# A helical minibinder against an eL8/eL30-family protein

The target is a Bacillota protein containing a ribosomal protein eL8/eL30/eS12/Gadd45 domain, and the sequence used may be just one domain of it. Its binding site lay along the C-terminal helical region and the neighboring strand and loop residues.

Target sequence: MNKILSALGLANKAGALAVGTNNVLAAIKSGKARLVVISSDASENTVKLISDKAGYRGIEVLSLTFSMNEIARALGRQRTSAVAITDDNLLAAFNKQLKADKTAIRQIETEMHH

Starting binder, 66 residues: SDYPREEVKRLFSQLLRALERGDEEAAEAHFDRIERILKEAGTRQARRLYRMIAGYYNAAMAALNN

Modelled complex:
């Protein structure tokens, strides 16, 4: 399993992950959200809604090339278009993994060829 | 209708090199230029690319300070 997806799974097991669009929006509104991650196949309406709400509150939104199915598999849950990390320690661990994993770089490079 | 791909690609490569050597000032300068270009382009593809690069950049910068 990809190490970035595994880090999301760890945050979920630790109770530090809001899962699903409604739970993500609630975490943004309550100030618990630290980072939002949106799936590659989220609808444009979902992306706009979450990005606008997160932007209003200064919460960063990360778009990666992981589908709803790939995120679901990592979490052992139903498909979801969005998750939010709600714990600073789990966010720090996620950020270290994201920096170390060349998958994110490759995904960005692939997007530049689209 | 798209963004200037070769310039953004060049800047991203420069950003990666700055991050690798821990040069936060250069990394910020390269990212700021990418941000301006992609926000000015304003297309769906530019907005998606901006979110991908911004997320990676912010995570990498946070890791440098830890």
């Amino acid at each position: 399993m990809n190490k970035i997806l595994s880090a999301l799974g760890l945050a979920n097991k630790a109770g530090a992950l809001a899962v699903g669009t409604n739970n993500v929006l609630a975490a943004i509104k309550s100030g618990k959200a630290r980072l939002v991650v949106i799936s590659s196949d989220a609808s444009e309406n979902t992306v706009k809604l979450i990005s606008d709400k997160a932007g209003y509150r200064g919460i960063e939104v990360l778009s990666l090339t992981f589908s709803m199915n790939e995120i679901a598999r990592a979490l052992g849950r139903q498909r979801t278009s969005a998750v939010a990390i709600t714990d600073d320690n789990l966010l720090a661990a996620f950020n270290k993994q994201l920096k170390a994993d060349k998958t994110a770089i490759r995904q960005i490079e692939t997007e530049m060829h689209h | 209708s798209d963004y200037p791909r070769e310039e953004v690609k060049r800047l991203f490569s420069q950003l990666l090199r700055a991050l690798e050597r821990g040069d936060e000032e250069a990394a910020e300068a390269h990212f700021d230029r990418i941000e301006r270009i992609l926000k000015e382009a304003g297309t769906r593809q530019a907005r998606r690319l901006y979110r991908m690069i911004a997320g990676y950049y912010n995570a990498a910068m946070a890791a440098l300070n830890n």

All structures and binding outcomes here came from computation, and none was measured.

The binder faced the site with helices 1 and 3, meeting nonpolar target residues such as I105, I108 and M112 and polar ones such as S63 and E111. Each mutant was made from, and compared with, the best design so far, called the parent.

## Helix 1 and the middle of helix 3

For the L19→F mutant, predicted affinity declined. L19, in binder helix 1, had no consistent contact with the target, yet the mutant could not be placed with confidence. The contacts did not explain this result.

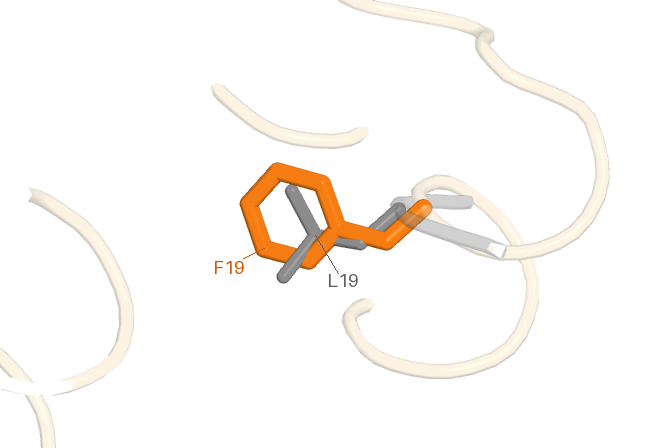
L19→F, with no target residue near enough to draw; close-ups show old side chains in gray, new ones in orange and target residues in blue. The close-ups each come from a single predicted structure, whose polar contacts are dashed; only those that persist from model to model count as bonds in the text.

The helix 3 pair G55→T and A59→F was unfavorable for predicted binding. G55 had grazed the target's L62 and L98, while A59 rested against its N95 and L98. The mutant had no reliable pose. Added bulk may have crowded this surface, but neither substitution could be blamed individually.

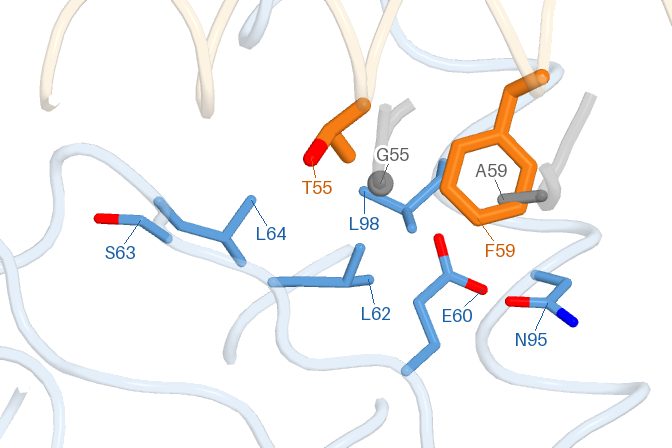
G55→T and A59→F near target L62, S63, N95 and L98.

Versus the parent, the mutant with F12→Y and M52→F was predicted to be a far weaker binder. F12, in helix 1, had packed against target I108 and M112, and M52, in helix 3, against target S63, Q107, I108 and E111. Both substitutions thus altered the packing around one isoleucine, adding a hydroxyl on one side and a rigid ring on the other. The mutant's placement was uncertain.

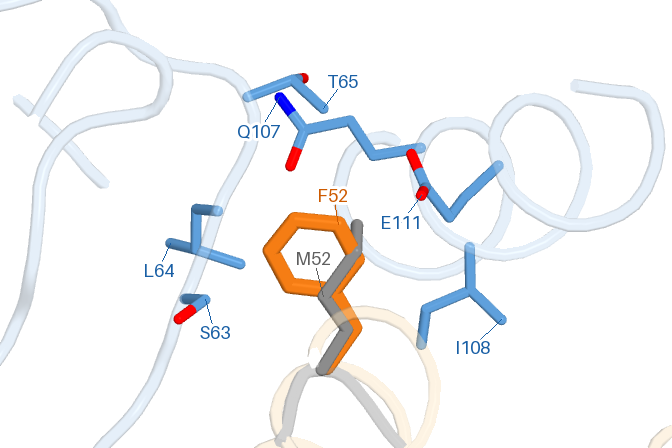
M52→F, overlaid on the parent's pose, near target S63, Q107, I108 and E111.

F12→M with G55→L made modelled binding weaker, and no dependable pose emerged. Methionine kept position 12 nonpolar but gave up the flat ring that had covered target I108 and M112. Leucine added a branched side chain where glycine had none. Either could have spoiled the fit.

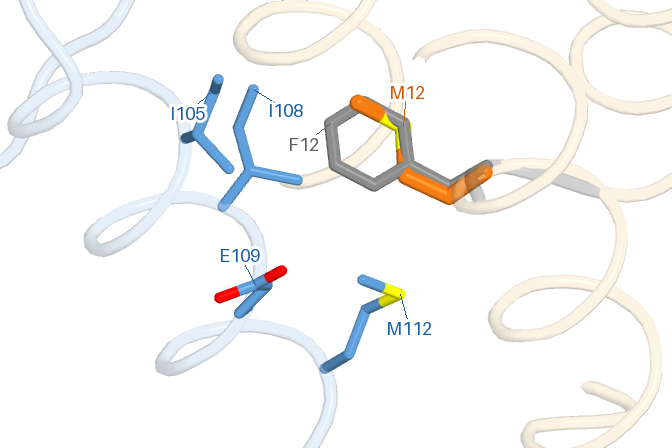
F12→M, overlaid on the parent's pose, near target I105, I108, E109 and M112.

With F12→L and M52→A, computed affinity fell. Both side chains became smaller, plausibly leaving target I108 less well covered, although the pose was too uncertain to confirm this. Staying nonpolar was not enough for this pair.

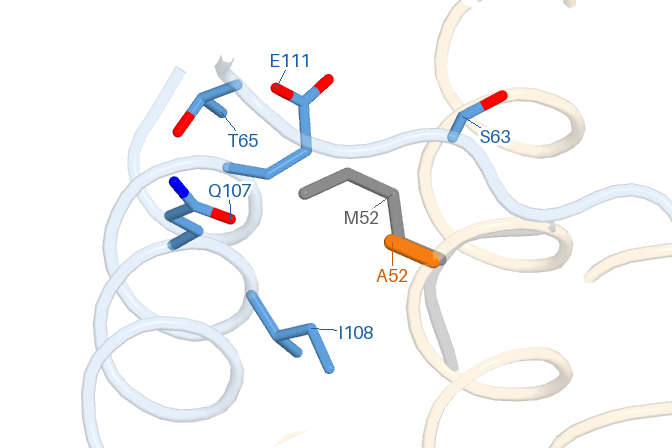
M52→A, overlaid on the parent's pose, near target S63, Q107, I108 and E111.

## The rim and the core around target I108

The predicted effect of N66→L was unfavorable. The binder's last residue, in a loop, had only brushed target A92 and K96, and the mutant had no trustworthy pose. Leucine may suit an exposed terminus less well than asparagine, but such faint contacts explained little.

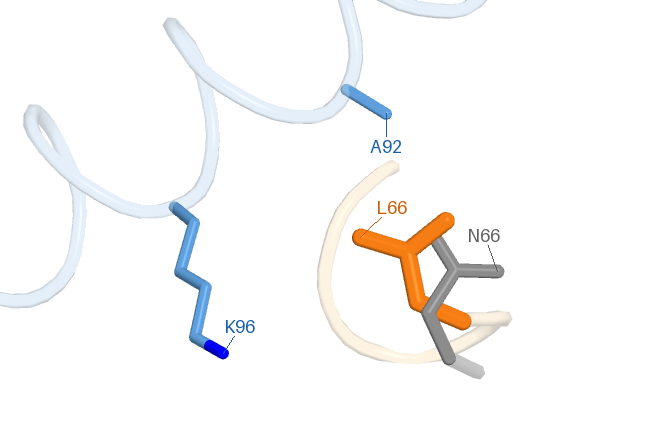
N66→L near target A92 and K96.

The K9→G mutant was predicted to bind about as well as the parent, which was retained. K9, in helix 1, had lain against target M112, whereas glycine scarcely reached it. That packing therefore seemed dispensable: a visible contact need not contribute much.

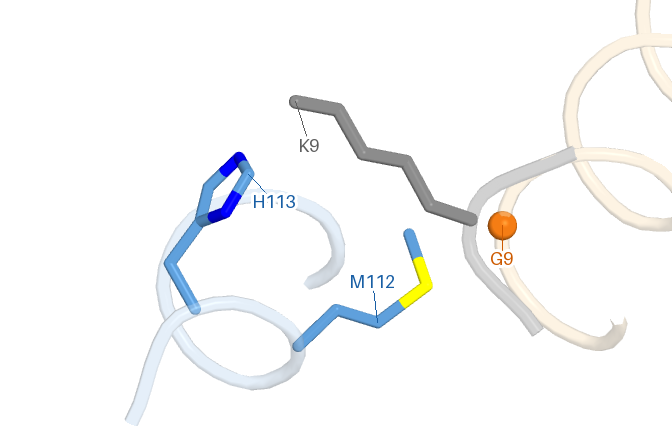
K9→G near target M112 and H113.

L16→K with M52→R weakened predicted binding. L16, in helix 1, had covered target I105, and M52 had covered target I108 and its neighbors. No convincing pose was found. Burying charged groups against isoleucines costs hydration, a possible explanation even though target E111 offered arginine a potential partner.

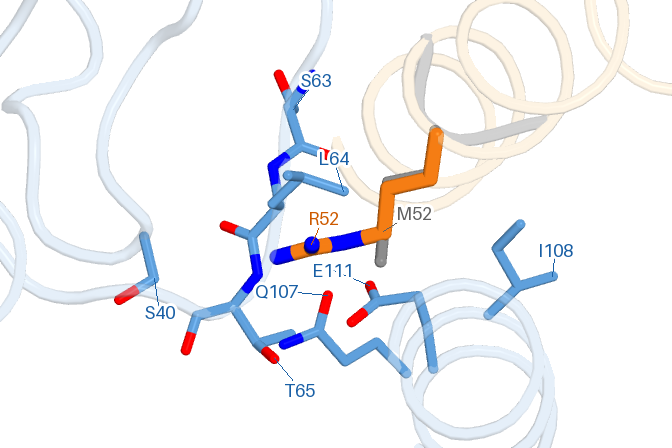
M52→R, overlaid on the parent's pose, near target S63, Q107, I108 and E111.

For A60→G, modelled affinity declined and the binder's position became uncertain. A60, in helix 3, had packed against target K99. Glycine removes that methyl group and also favors a helix less than alanine does, so either effect might have mattered.

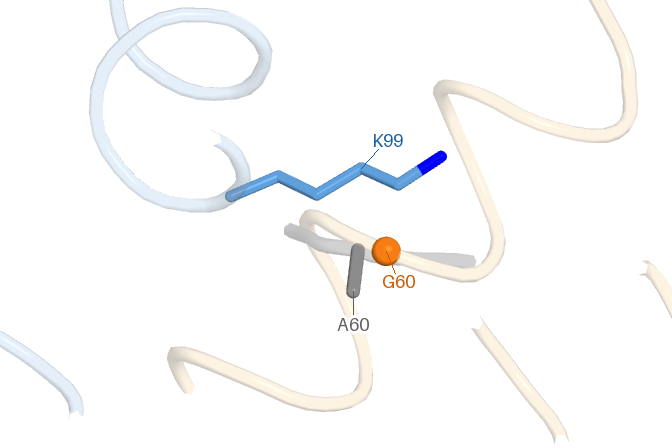
A60→G near target K99.

The helix 3 pair L49→H and M52→A was computed to be unfavorable for binding, and gave no secure pose. L49 had packed against target E111 and M112, next to the patch covered by M52. A polar ring and a shortened neighbor may together have eroded this nonpolar face.

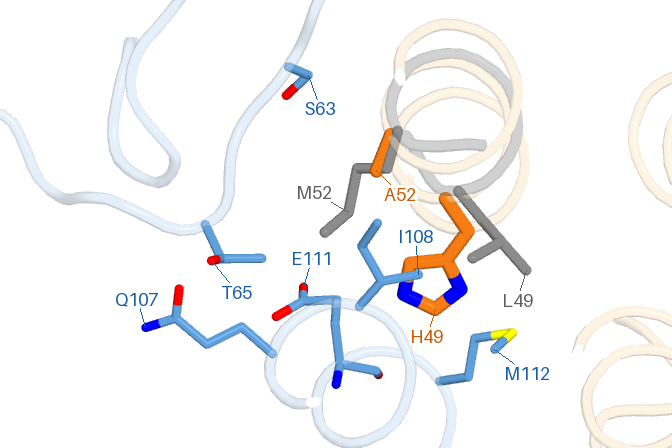
L49→H and M52→A near target Q107, I108, E111 and M112.

Versus the parent, the mutant with F12→Y and R51→K was the weaker binder in prediction. R51, in helix 3, had hydrogen-bonded to target S63; lysine keeps the charge but has less reach. Tyrosine again brought a hydroxyl to the position facing target I108 and M112. The pose was unresolved, and the two effects could not be separated.

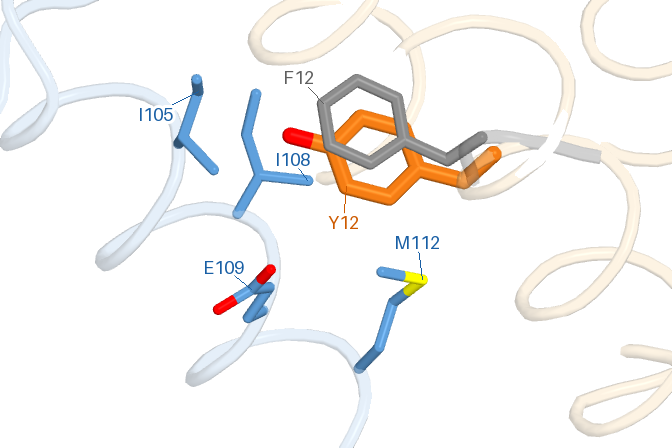
F12→Y near target I105, I108, E109 and M112.

## The C-terminal end of helix 3

A62→Y made predicted binding far stronger, and this mutant became the parent. Alanine had just skimmed target N95. Tyrosine packed against the target's L35, E60, L62, N95 and L98 and hydrogen-bonded to N95. Its ring appeared to fill a leucine-lined patch beyond alanine's reach, where polar neighbors also suited a partly polar side chain.

The pose shifted as well. Binder R44 no longer packed against target E44, nor binder M52 against target S63, and binder N58 lost its hydrogen bond to target E60. The new contacts apparently outweighed these losses.

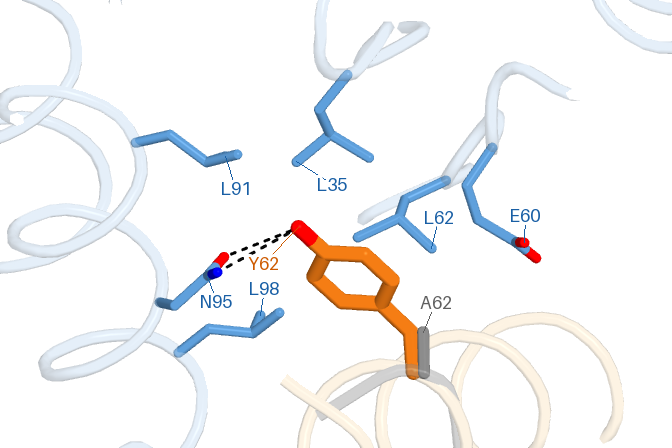
A62→Y, with the old binder overlaid on the new pose, near target L35, E60, L62, N95 and L98.

For Q45→G with Y62→L, predicted affinity dropped sharply and no reliable pose remained. Q45, in helix 3, had hydrogen-bonded to the backbone of target H114. Glycine cannot supply that side-chain bond, and leucine offers neither tyrosine's ring nor its hydroxyl. The result agreed with an important role for binder Y62, but Q45→G could also have contributed.

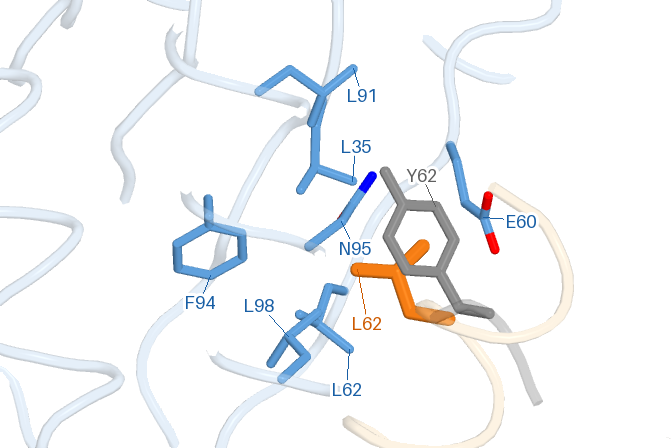
Y62→L near target L35, E60, L62, N95 and L98.

N58→H was roughly neutral for modelled binding and was not carried forward. In the shifted pose, binder N58 had hydrogen-bonded to the backbone of target V61. Histidine made only glancing contact with target L62, while binder R5 gained a hydrogen bond to the backbone of target H114. The asparagine's bond seemed replaceable.

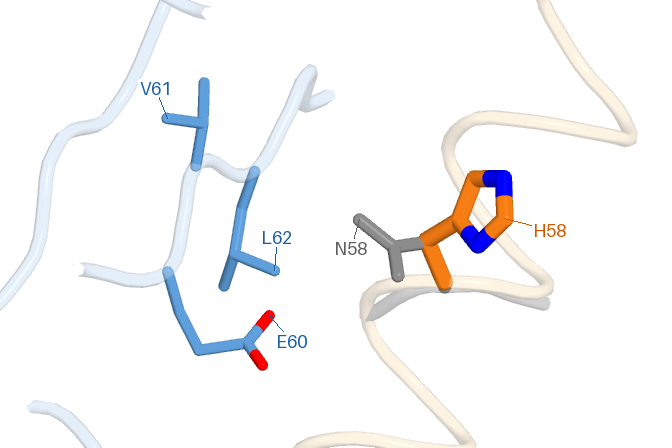
N58→H near target E60, V61 and L62.

## The faces opposite target I105, S63 and M112

Versus the parent, the L16→Y mutant was expected to be about as good a binder, so leucine stayed. Both side chains packed against target I105, and in the mutant binder F12 reached it too. This helix 1 position evidently had room for a ring but gained no clear benefit from it.

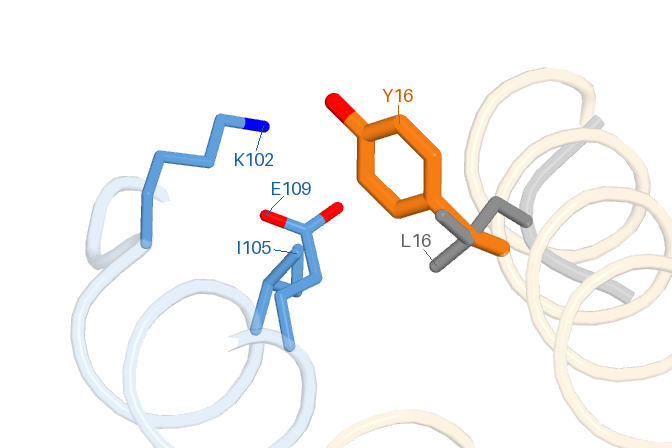
L16→Y near target K102, I105 and E109.

L19→F with G55→N made computed binding stronger, and both substitutions passed into the new parent. Binder position 19 still made no lasting target contact. In helix 3, N55 packed against target S63, which glycine had only grazed, and a modest polar side chain plausibly suited that serine.

The contacts pointed toward N55, but it was never tried alone. L19→F had lowered predicted affinity by itself, though in a different parent, so its role here remained open.

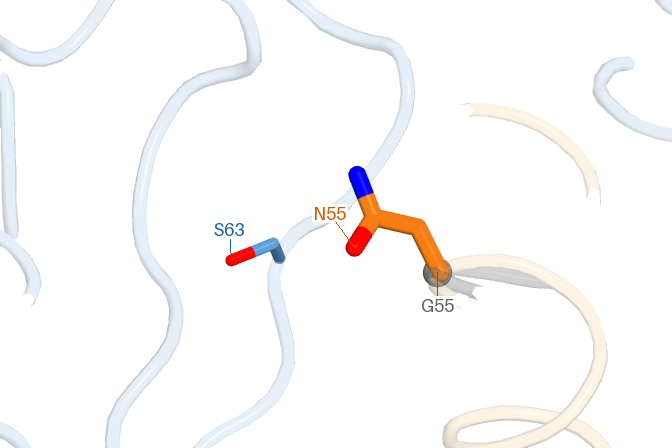
G55→N near target S63.

Y56→R was strongly unfavorable for predicted binding. Y56, in helix 3, had packed against target A104, I105 and I108. Arginine kept only the I108 packing and hydrogen-bonded to the backbone of target L98 and K99. Binder A59 moved from target L62 to L98, and binder Y62 lost its hydrogen bond to target N95. The new bonds apparently could not compensate for lost nonpolar packing and a disturbed neighboring patch.

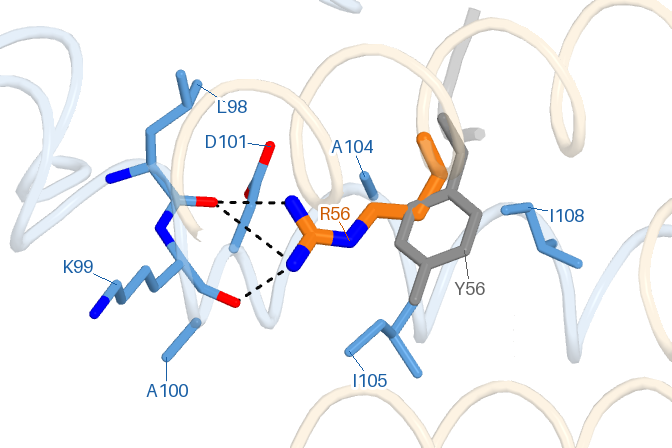
Y56→R near target L98, K99, A104, I105 and I108.

For V8→P with K9→P, modelled affinity fell steeply and the pose became uncertain. V8 had lightly touched target M112, and K9 had packed against it. Since K9→G had been tolerated earlier, the likelier cause was distortion of helix 1: prolines lack the backbone NH needed for helical hydrogen bonds.

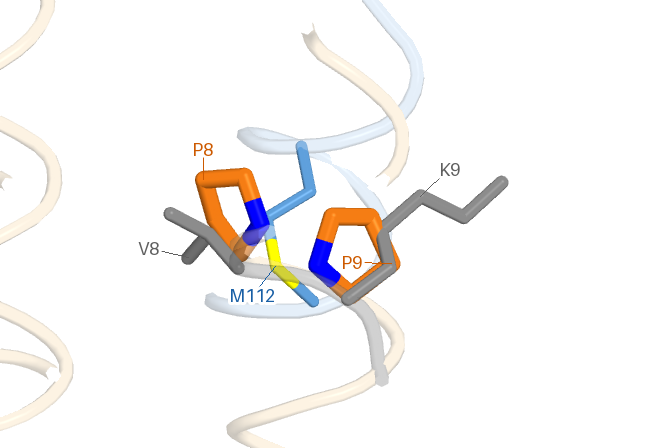
V8→P and K9→P, overlaid on the parent's pose, near target M112.

## The interface as a whole

The best design carried L19→F, G55→N and A62→Y. It was predicted to bind far better than the starting binder, with a confidently modelled interface.

Final binder: SDYPREEVKRLFSQLLRAFERGDEEAAEAHFDRIERILKEAGTRQARRLYRMIANYYNAAMYALNN

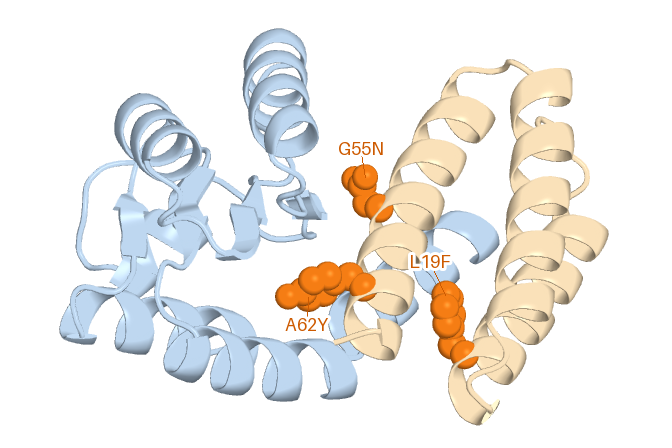
The final complex, with the target in pale blue, the binder in pale orange and side chains that differ from the start as orange spheres.

The predictions favored large aromatic side chains at two places on binder helix 3: Y62 in the patch formed by target L35, L62, N95 and L98, and Y56 across target A104, I105 and I108. They also favored keeping nonpolar binder F12, L49 and M52 around target I108 and M112, although those positions were changed only in pairs.

Elsewhere on the binder, position 16 accepted leucine or tyrosine, position 60 preferred alanine to glycine, and N55 fitted beside target S63. At the rim, binder R48 kept a salt bridge to target E111 and binder Q45 a hydrogen bond to the backbone of target H114, while positions 9 and 58 each tolerated a substitution.

The predictions argued against placing charge over the target's isoleucines, shrinking the binder's core side chains, ending the chain in leucine, or putting prolines into helix 1.